Interviewer: What is the target?

Designer: It is the sulfur carrier subunit of molybdopterin synthase from Euryarchaeota. The site spans a helix, a nearby strand and adjoining loops, which a nanobody meets mainly through its CDR1 and CDR3 loops.

Interviewer: The target sequence is: MSVKIRFFARFRELLGTDVLATPAPGMTLSGLVKDVAGENKEGYDAIFDEQGAFREFVILMRNTKRVDTADAEKILVTDGDEVAVFPPVAGG

The starting nanobody is: EVKLVESGGGLVQPGGSLRLSCAASGFFFRYYENAWYRQTPGKQRDLVADIDRSGSTNYGDSVKGRFTISRDNTKNTVYLQMNSLKPEDTAVYYCTAKSRHEWNGRPPERSWGQGTQVTVSS

Predicted starting complex, target first:
């Protein structure tokens, strides 16, 4: 299974632009983003709080559609998914 | 930034024990594949032990049964317990972490620490 993840703005600066991940079946959308972001602690901490929840106003997109971050633990990724992660708009 | 720091090396007599530690900063070990390598002068770096994300371990033939790799994700630290040390174990030991993901179209890269010297001599 292959899933592409893109990070934008500040997240791109901390983590990198593109990642091609190969998650096992059953990986959740939030689990995948954590798995990728965990490779850089500053980037992970910018996206997730101390409890491992997405920080307020983080924008998560899946296949060009916005996903409520509260639902990301319930959504399983599928082969060919494209995920985008954006920081909040300036001013926060 | 991403950094690996080894410690615990030193001089030990044959048959002795040492425990190497590797602390990571700038990233979480739980998201990487971790391995110890060693290098003697004039030779290539050899795999000593590795541990994957699930905790499955693998060992080089010359250290199997004597060395144990482990990881404490809460301390973001990887260990190498070395028992029954032999003079041929003398080397610089490197902690490594290999990215699991292909960033920007590039193959996963392995990050290396600076190394810690282990000397086994009577």
């Amino acid at each position: 299974m292959s899933v592409k993840i893109r990070f934008f703005a500040r997240f791109r600066e901390l983590l990198g632009t593109d990642v091609l991940a190969t998650p096992a079946p059953g990986m959740t959308l939030s689990g995948l983003v954590k798995d990728v972001a965990g490779e850089n602690k500053e980037g992970y901490d910018a996206i997730f709080d101390e409890q491992g929840a997405f920080r307020e106003f983080v924008i998560l997109m899946r296949n060009t559609k916005r996903v409520d971050t509260a639902d990301a633990e319930k959504i399983l990724v599928t082969d060919g998914d494209e995920v985008a992660v954006f920081p909040p708009v300036a001013g926060g | 930034e991403v950094k690996l720091v080894e410690s615990g090396g030193g001089l030990v007599q044959p048959g002795g024990s040492l425990r190497l530690s590797c602390a990571a900063s700038g990233f979480f070990f739980r998201y990487y594949e971790n391995a110890w390598y060693r290098q003697t002068p004039g030779k290539q770096r050899d795999l000593v032990a590795d541990i994957d994300r699930s905790g499955s371990t693998n060992y080089g033939d010359s250290v199997k049964g004597r060395f144990t790799i482990s990881r404490d994700n809460t301390k973001n630290t990887v260990y190498l317990q070395m028992n029954s040390l032999k003079p041929e174990d003398t080397a610089v030991y490197y902690c490594t972490a290999k990215s699991r993901h292909e960033w920007n179209g590039r193959p996963p890269e392995r990050s290396w620490g600076q190394g810690t010297q282990v000397t086994v001599s009577s």

How should we read the results?

Designer: Every structure and binding effect here is computed by prediction, not measured. Numbering runs sequentially along each chain, without an antibody scheme. Substitutions are always in the binder, and each design is compared with the baseline, the best so far.

Interviewer: Take F to Q at position 27 in CDR1, where phenylalanine grazes target G38, E39 and K41. What is the predicted binding outcome?

Designer: No meaningful shift, so the baseline stays. Glutamine only brushes K41, and binder F28 loses its backbone hydrogen bond to target G38. The ring probably contributes little.

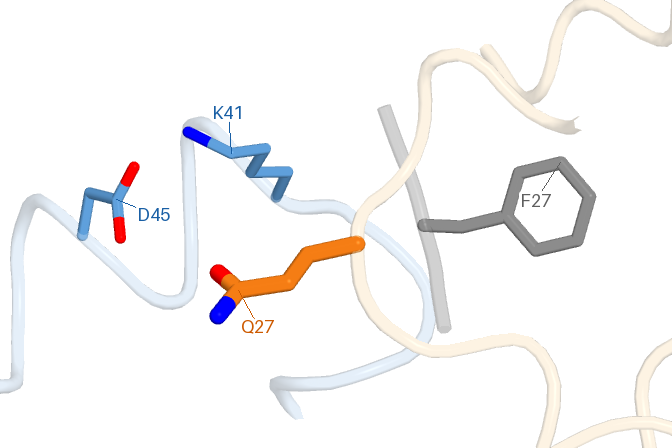
F to Q at position 27, with the old binder laid onto the new pose, the old side chain gray, the new one orange, and target K41 and D45 blue. In every panel, a dashed line is a polar contact in that particular model; the text follows the consensus of the predictions, so the two can differ.

Interviewer: In CDR3, E102 makes a backbone-to-backbone hydrogen bond with target L20. Sort E to R at position 102: predicted stronger, weaker or unchanged?

Designer: Unchanged, and it is not kept. Arginine preserves that bond, which needs no particular side chain, though binder Y31 loses contact with target K34 and binder R100 loses its salt bridge to target D35.

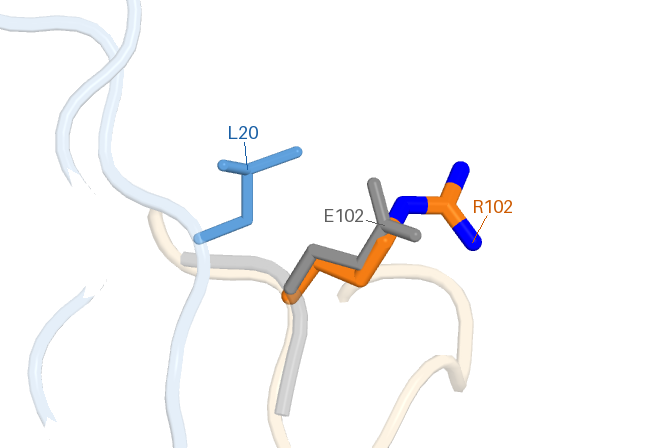
E to R at position 102, beside target L20.

Interviewer: W103 in CDR3 rests against target F7, L15, G16, D18, V19 and V36 and hydrogen-bonds to E39. Does W to R at position 103 weaken or strengthen the modelled association?

Designer: It strengthens it, making this the baseline. Arginine forms a salt bridge with E39, touches V19 and hydrogen-bonds to the backbones of L15 and V36, while binder S99 loses its bond to E39. Charge pairing and backbone bonds apparently outweigh the ring's broad contact.

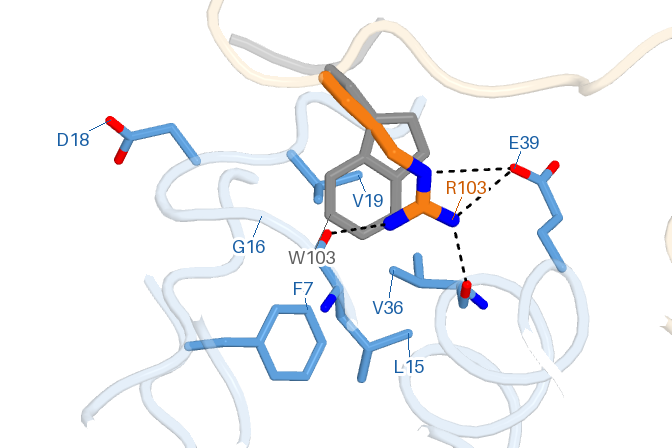
W to R at position 103, among target F7, L15, V19, V36 and E39.

Interviewer: Now combine Y to L at position 32, R to E at 100 and R to Y at 103. All three old residues bond with target E39. Is that bad news for predicted binding?

Designer: Yes, and the baseline holds. No reliable pose emerges. Removing positive charges and adding a negative one near acidic residues may hurt, but no single substitution can be blamed.

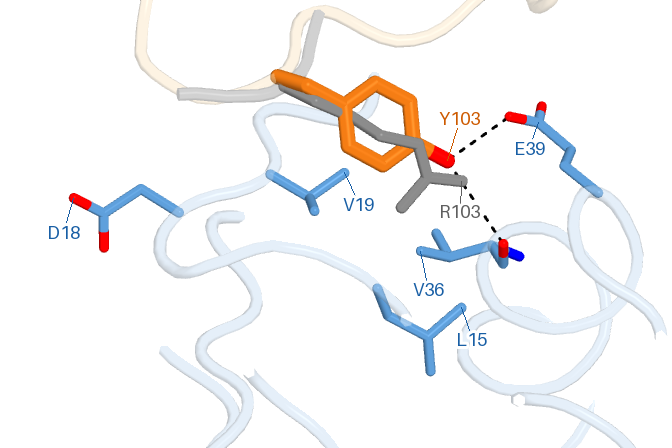
R to Y at position 103, with target L15, V19, V36 and E39.

Interviewer: Is binding gained or reduced with R to Q at position 103 alone, replacing the salt-bridge partner of target E39?

Designer: Greatly reduced, in the prediction, and the binder's placement becomes uncertain. Glutamine can donate hydrogen bonds, but probably lacks the necessary reach and charge.

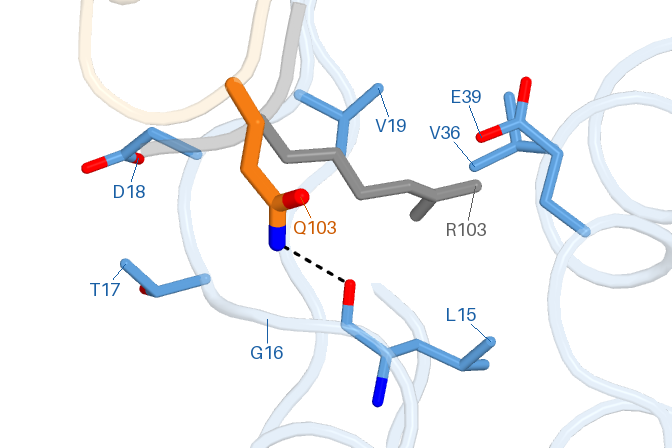
R to Q at position 103, with target L15, V36 and E39.

Interviewer: In this baseline, E102 leans on target L20 as well as bonding to its backbone. What comes of E to Y at position 102?

Designer: No meaningful shift in predicted binding, so glutamate stays. Tyrosine loses the packing but keeps the backbone bond, which seems to matter more.

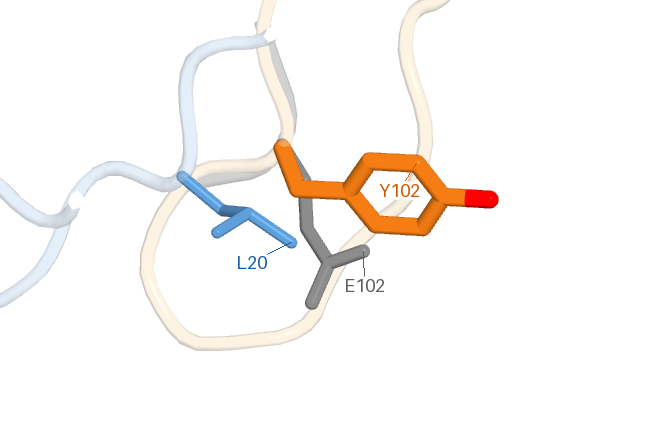
E to Y at position 102, beside target L20.

Interviewer: Y31 in CDR1 lies against K34, D35 and G38 on the target helix. Is Y to I at position 31 stronger, weaker or the same?

Designer: It is predicted to be much weaker, with no dependable pose. A short, branched side chain probably cannot cover the helix as a flat ring does.

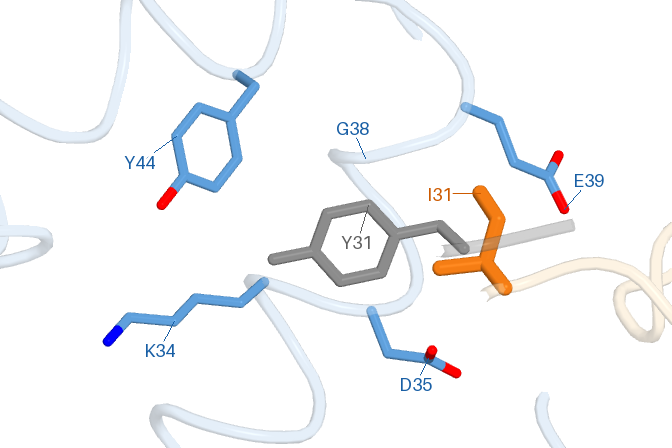
Y to I at position 31, with target K34, D35 and G38.

Interviewer: R to N at position 103 replaces the link to target L15, V36 and E39. Does it weaken or strengthen the association?

Designer: It sharply weakens the modelled association, leaving the contacts unresolved. Asparagine is neutral and even shorter than glutamine, so it likely has the same shortcomings.

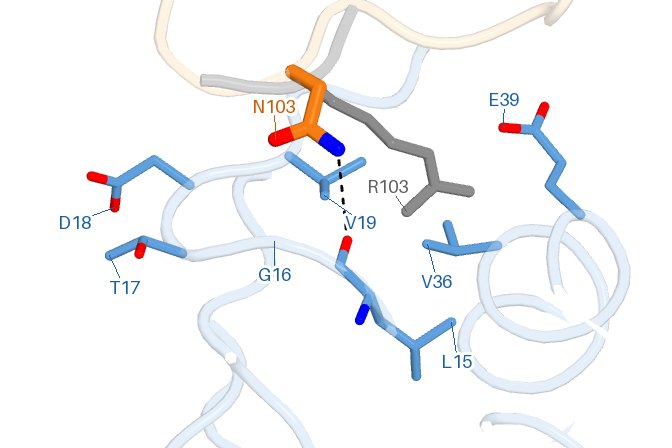
R to N at position 103, with target L15, V36 and E39.

Interviewer: Consider R to K at position 53 in CDR2, S to N at 99 and R to V at 103. R53 pairs with target D35, S99 skims target E39, and R103 pairs with E39. Does binding suffer?

Designer: Yes, it is predicted to, and no trustworthy arrangement appears. Valine cannot reproduce arginine's polar bonds, a plausible cause, but the three effects cannot be separated.

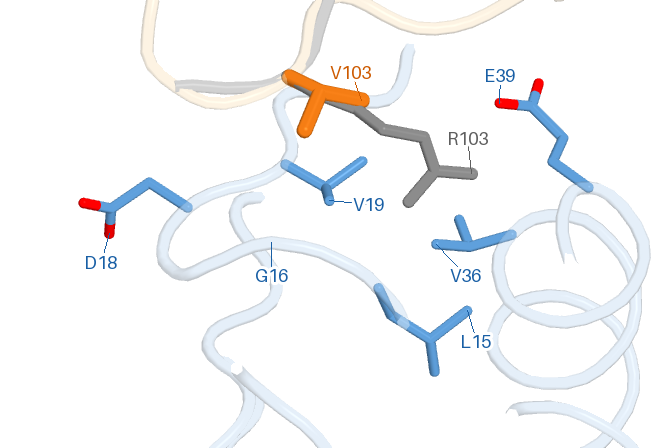
R to V at position 103, with target L15, V19, V36 and E39.

Interviewer: H101 in CDR3 nestles among target V19, A21, D35, V36 and E39, hydrogen-bonding to D35. Is binding gained or reduced with H to I at position 101?

Designer: Computed binding is reduced, and the pose is uncertain. Isoleucine offers neither a flat ring nor a side-chain hydrogen bond, and this partly polar spot may need both.

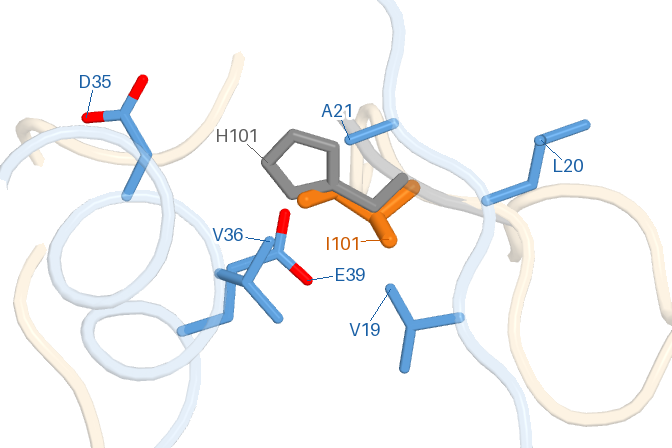
H to I at position 101, among target V19, A21, D35, V36 and E39.

Interviewer: What is the outcome of Y to A at position 31, removing the ring over target K34, D35 and G38?

Designer: A reduction in expected binding, so the baseline stands. The binder has no clear placement. Alanine, like isoleucine, presumably fails to replace the ring's broad face.

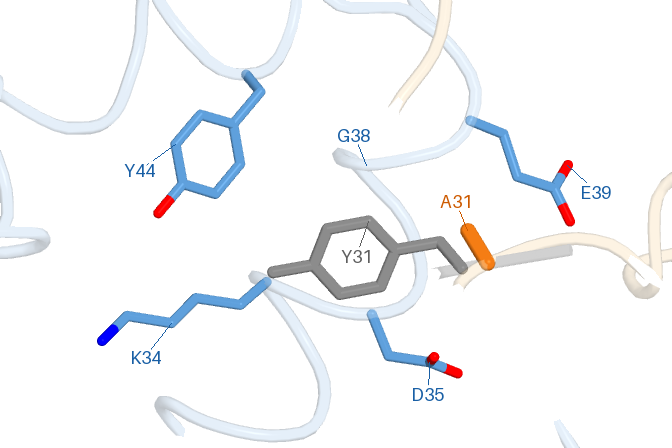
Y to A at position 31, with target K34, D35 and G38.

Interviewer: Take F to L at position 28, Y to N at 32 and R to W at 103. F28 contacts target G38, K41 and Y44, while Y32 and R103 engage target E39. Stronger, weaker or unchanged?

Designer: Predicted weaker, without a reliable pose, so none is kept. Tryptophan already trails arginine at 103, so the cost, if any, of losing the CDR1 rings is unknown.

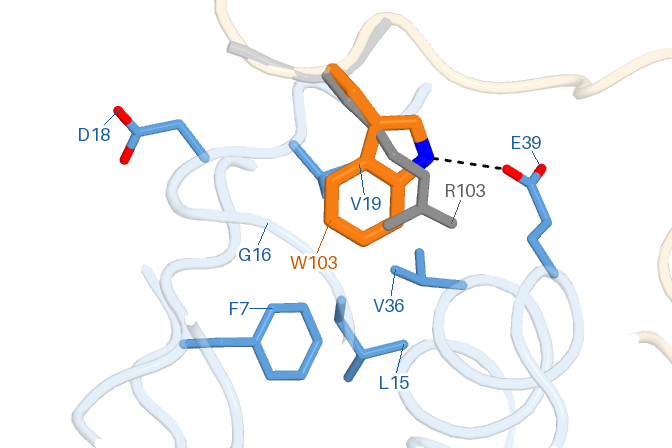
R to W at position 103, with target F7, L15, V19, V36 and E39.

Interviewer: Combine F to Y at position 27, F to A at 29 and E to I at 102. Here F27 rests on target E39, F29 has no lasting contact, and E102 holds target L20. Does the association weaken or strengthen?

Designer: It is predicted to strengthen, and all three enter the baseline. Y27 and I102 keep the same partners, A29 has no steady one, and binder R100 gains a hydrogen bond to the backbone of target T22. Isoleucine may suit strand pairing beside a leucine, but the credit belongs to the set.

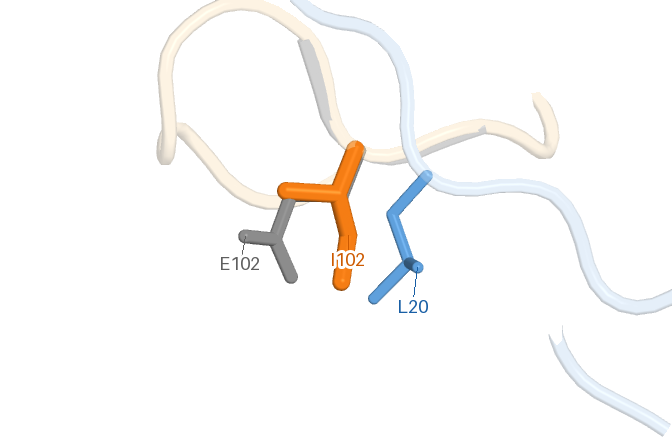
E to I at position 102, beside target L20.

Interviewer: R53 forms a salt bridge with target D35. Is R to H at position 53 bad news for binding?

Designer: No, the predicted gain is large, and this becomes the baseline. Histidine makes no persistent target contact, and binder R100 loses its bond to target T22. The contacts do not explain the improvement.

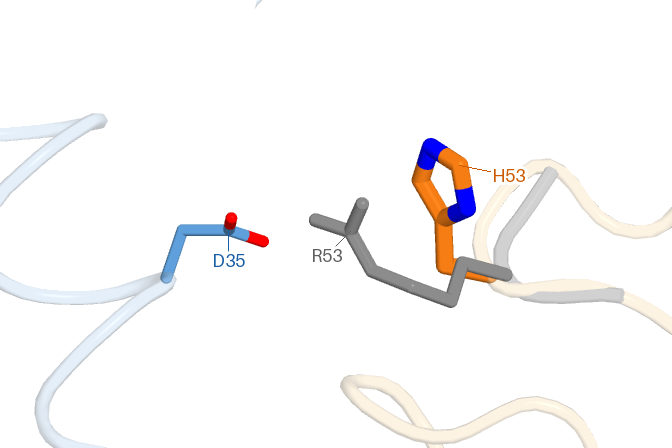
R to H at position 53, with target D35.

Interviewer: R103 still engages target L15, V19, V36 and E39. Is binding gained or reduced with R to W at position 103 in this baseline?

Designer: Modelled binding is greatly reduced, so arginine stays. Tryptophan recovers its broad packing, and both it and binder S99 hydrogen-bond to E39. However, the salt bridge and bonds to the L15 and V36 backbones go, and binder H101 and N104 lose their packing against target A21 and G16, respectively. Again, bulk seems a poor replacement for arginine's polar bonds.

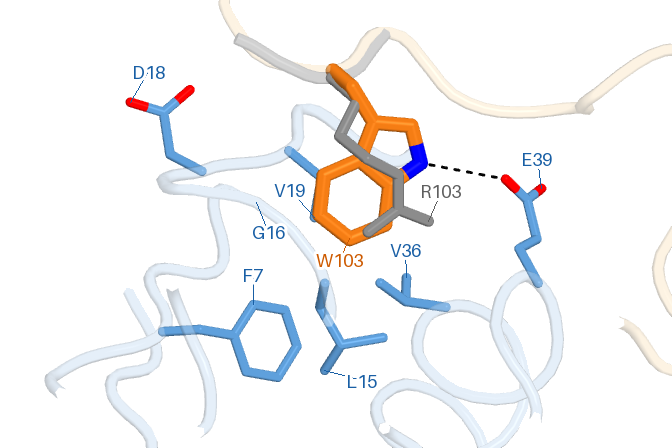
R to W at position 103, among target F7, L15, G16, D18, V19, V36 and E39.

Interviewer: Y32 in CDR1 lies against target E39 and hydrogen-bonds to its backbone. What is the outcome of Y to F at position 32?

Designer: No meaningful shift in predicted binding, so tyrosine stays. Phenylalanine keeps the packing without the bond, suggesting the hydroxyl is dispensable.

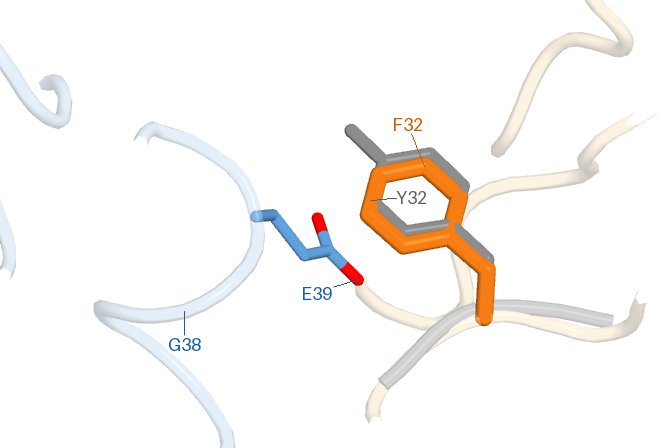
Y to F at position 32, with target G38 and E39.

Interviewer: Which design is best overall?

Designer: The one with F to Y at position 27, F to A at 29, R to H at 53, E to I at 102 and W to R at 103. It is predicted to bind far better than the start, with a confidently modelled interface.

Its sequence is: EVKLVESGGGLVQPGGSLRLSCAASGYFARYYENAWYRQTPGKQRDLVADIDHSGSTNYGDSVKGRFTISRDNTKNTVYLQMNSLKPEDTAVYYCTAKSRHIRNGRPPERSWGQGTQVTVSS

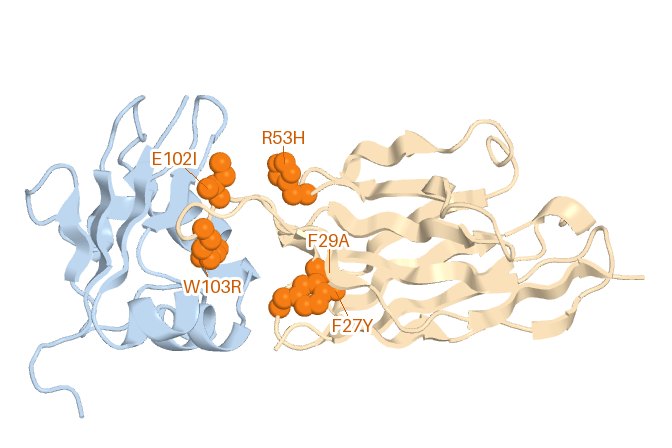
The final complex, with the target pale blue, the binder pale orange and side chains differing from the start as orange spheres.

Interviewer: What does this target want from a binder?

Designer: Most clearly, the predictions favor arginine at position 103, long and charged enough to pair with target E39 while reaching the L15 and V36 backbones. They also favor tyrosine at 31 against the target helix, and histidine at 101 bonding to target D35.

Binder F28 and Y32 add aromatic contacts, with phenylalanine doing about as well at 32. The backbones of binder G26 and F28 bond to target K41 and G38, and those of I102 and N104 to target L20 and D18. Positions 27 and 102 tolerate varied side chains.

The predictions argue against tryptophan, glutamine or asparagine at 103, isoleucine or alanine at 31, and isoleucine at 101. At 53 they prefer histidine to arginine, so not every modelled salt bridge is worth preserving.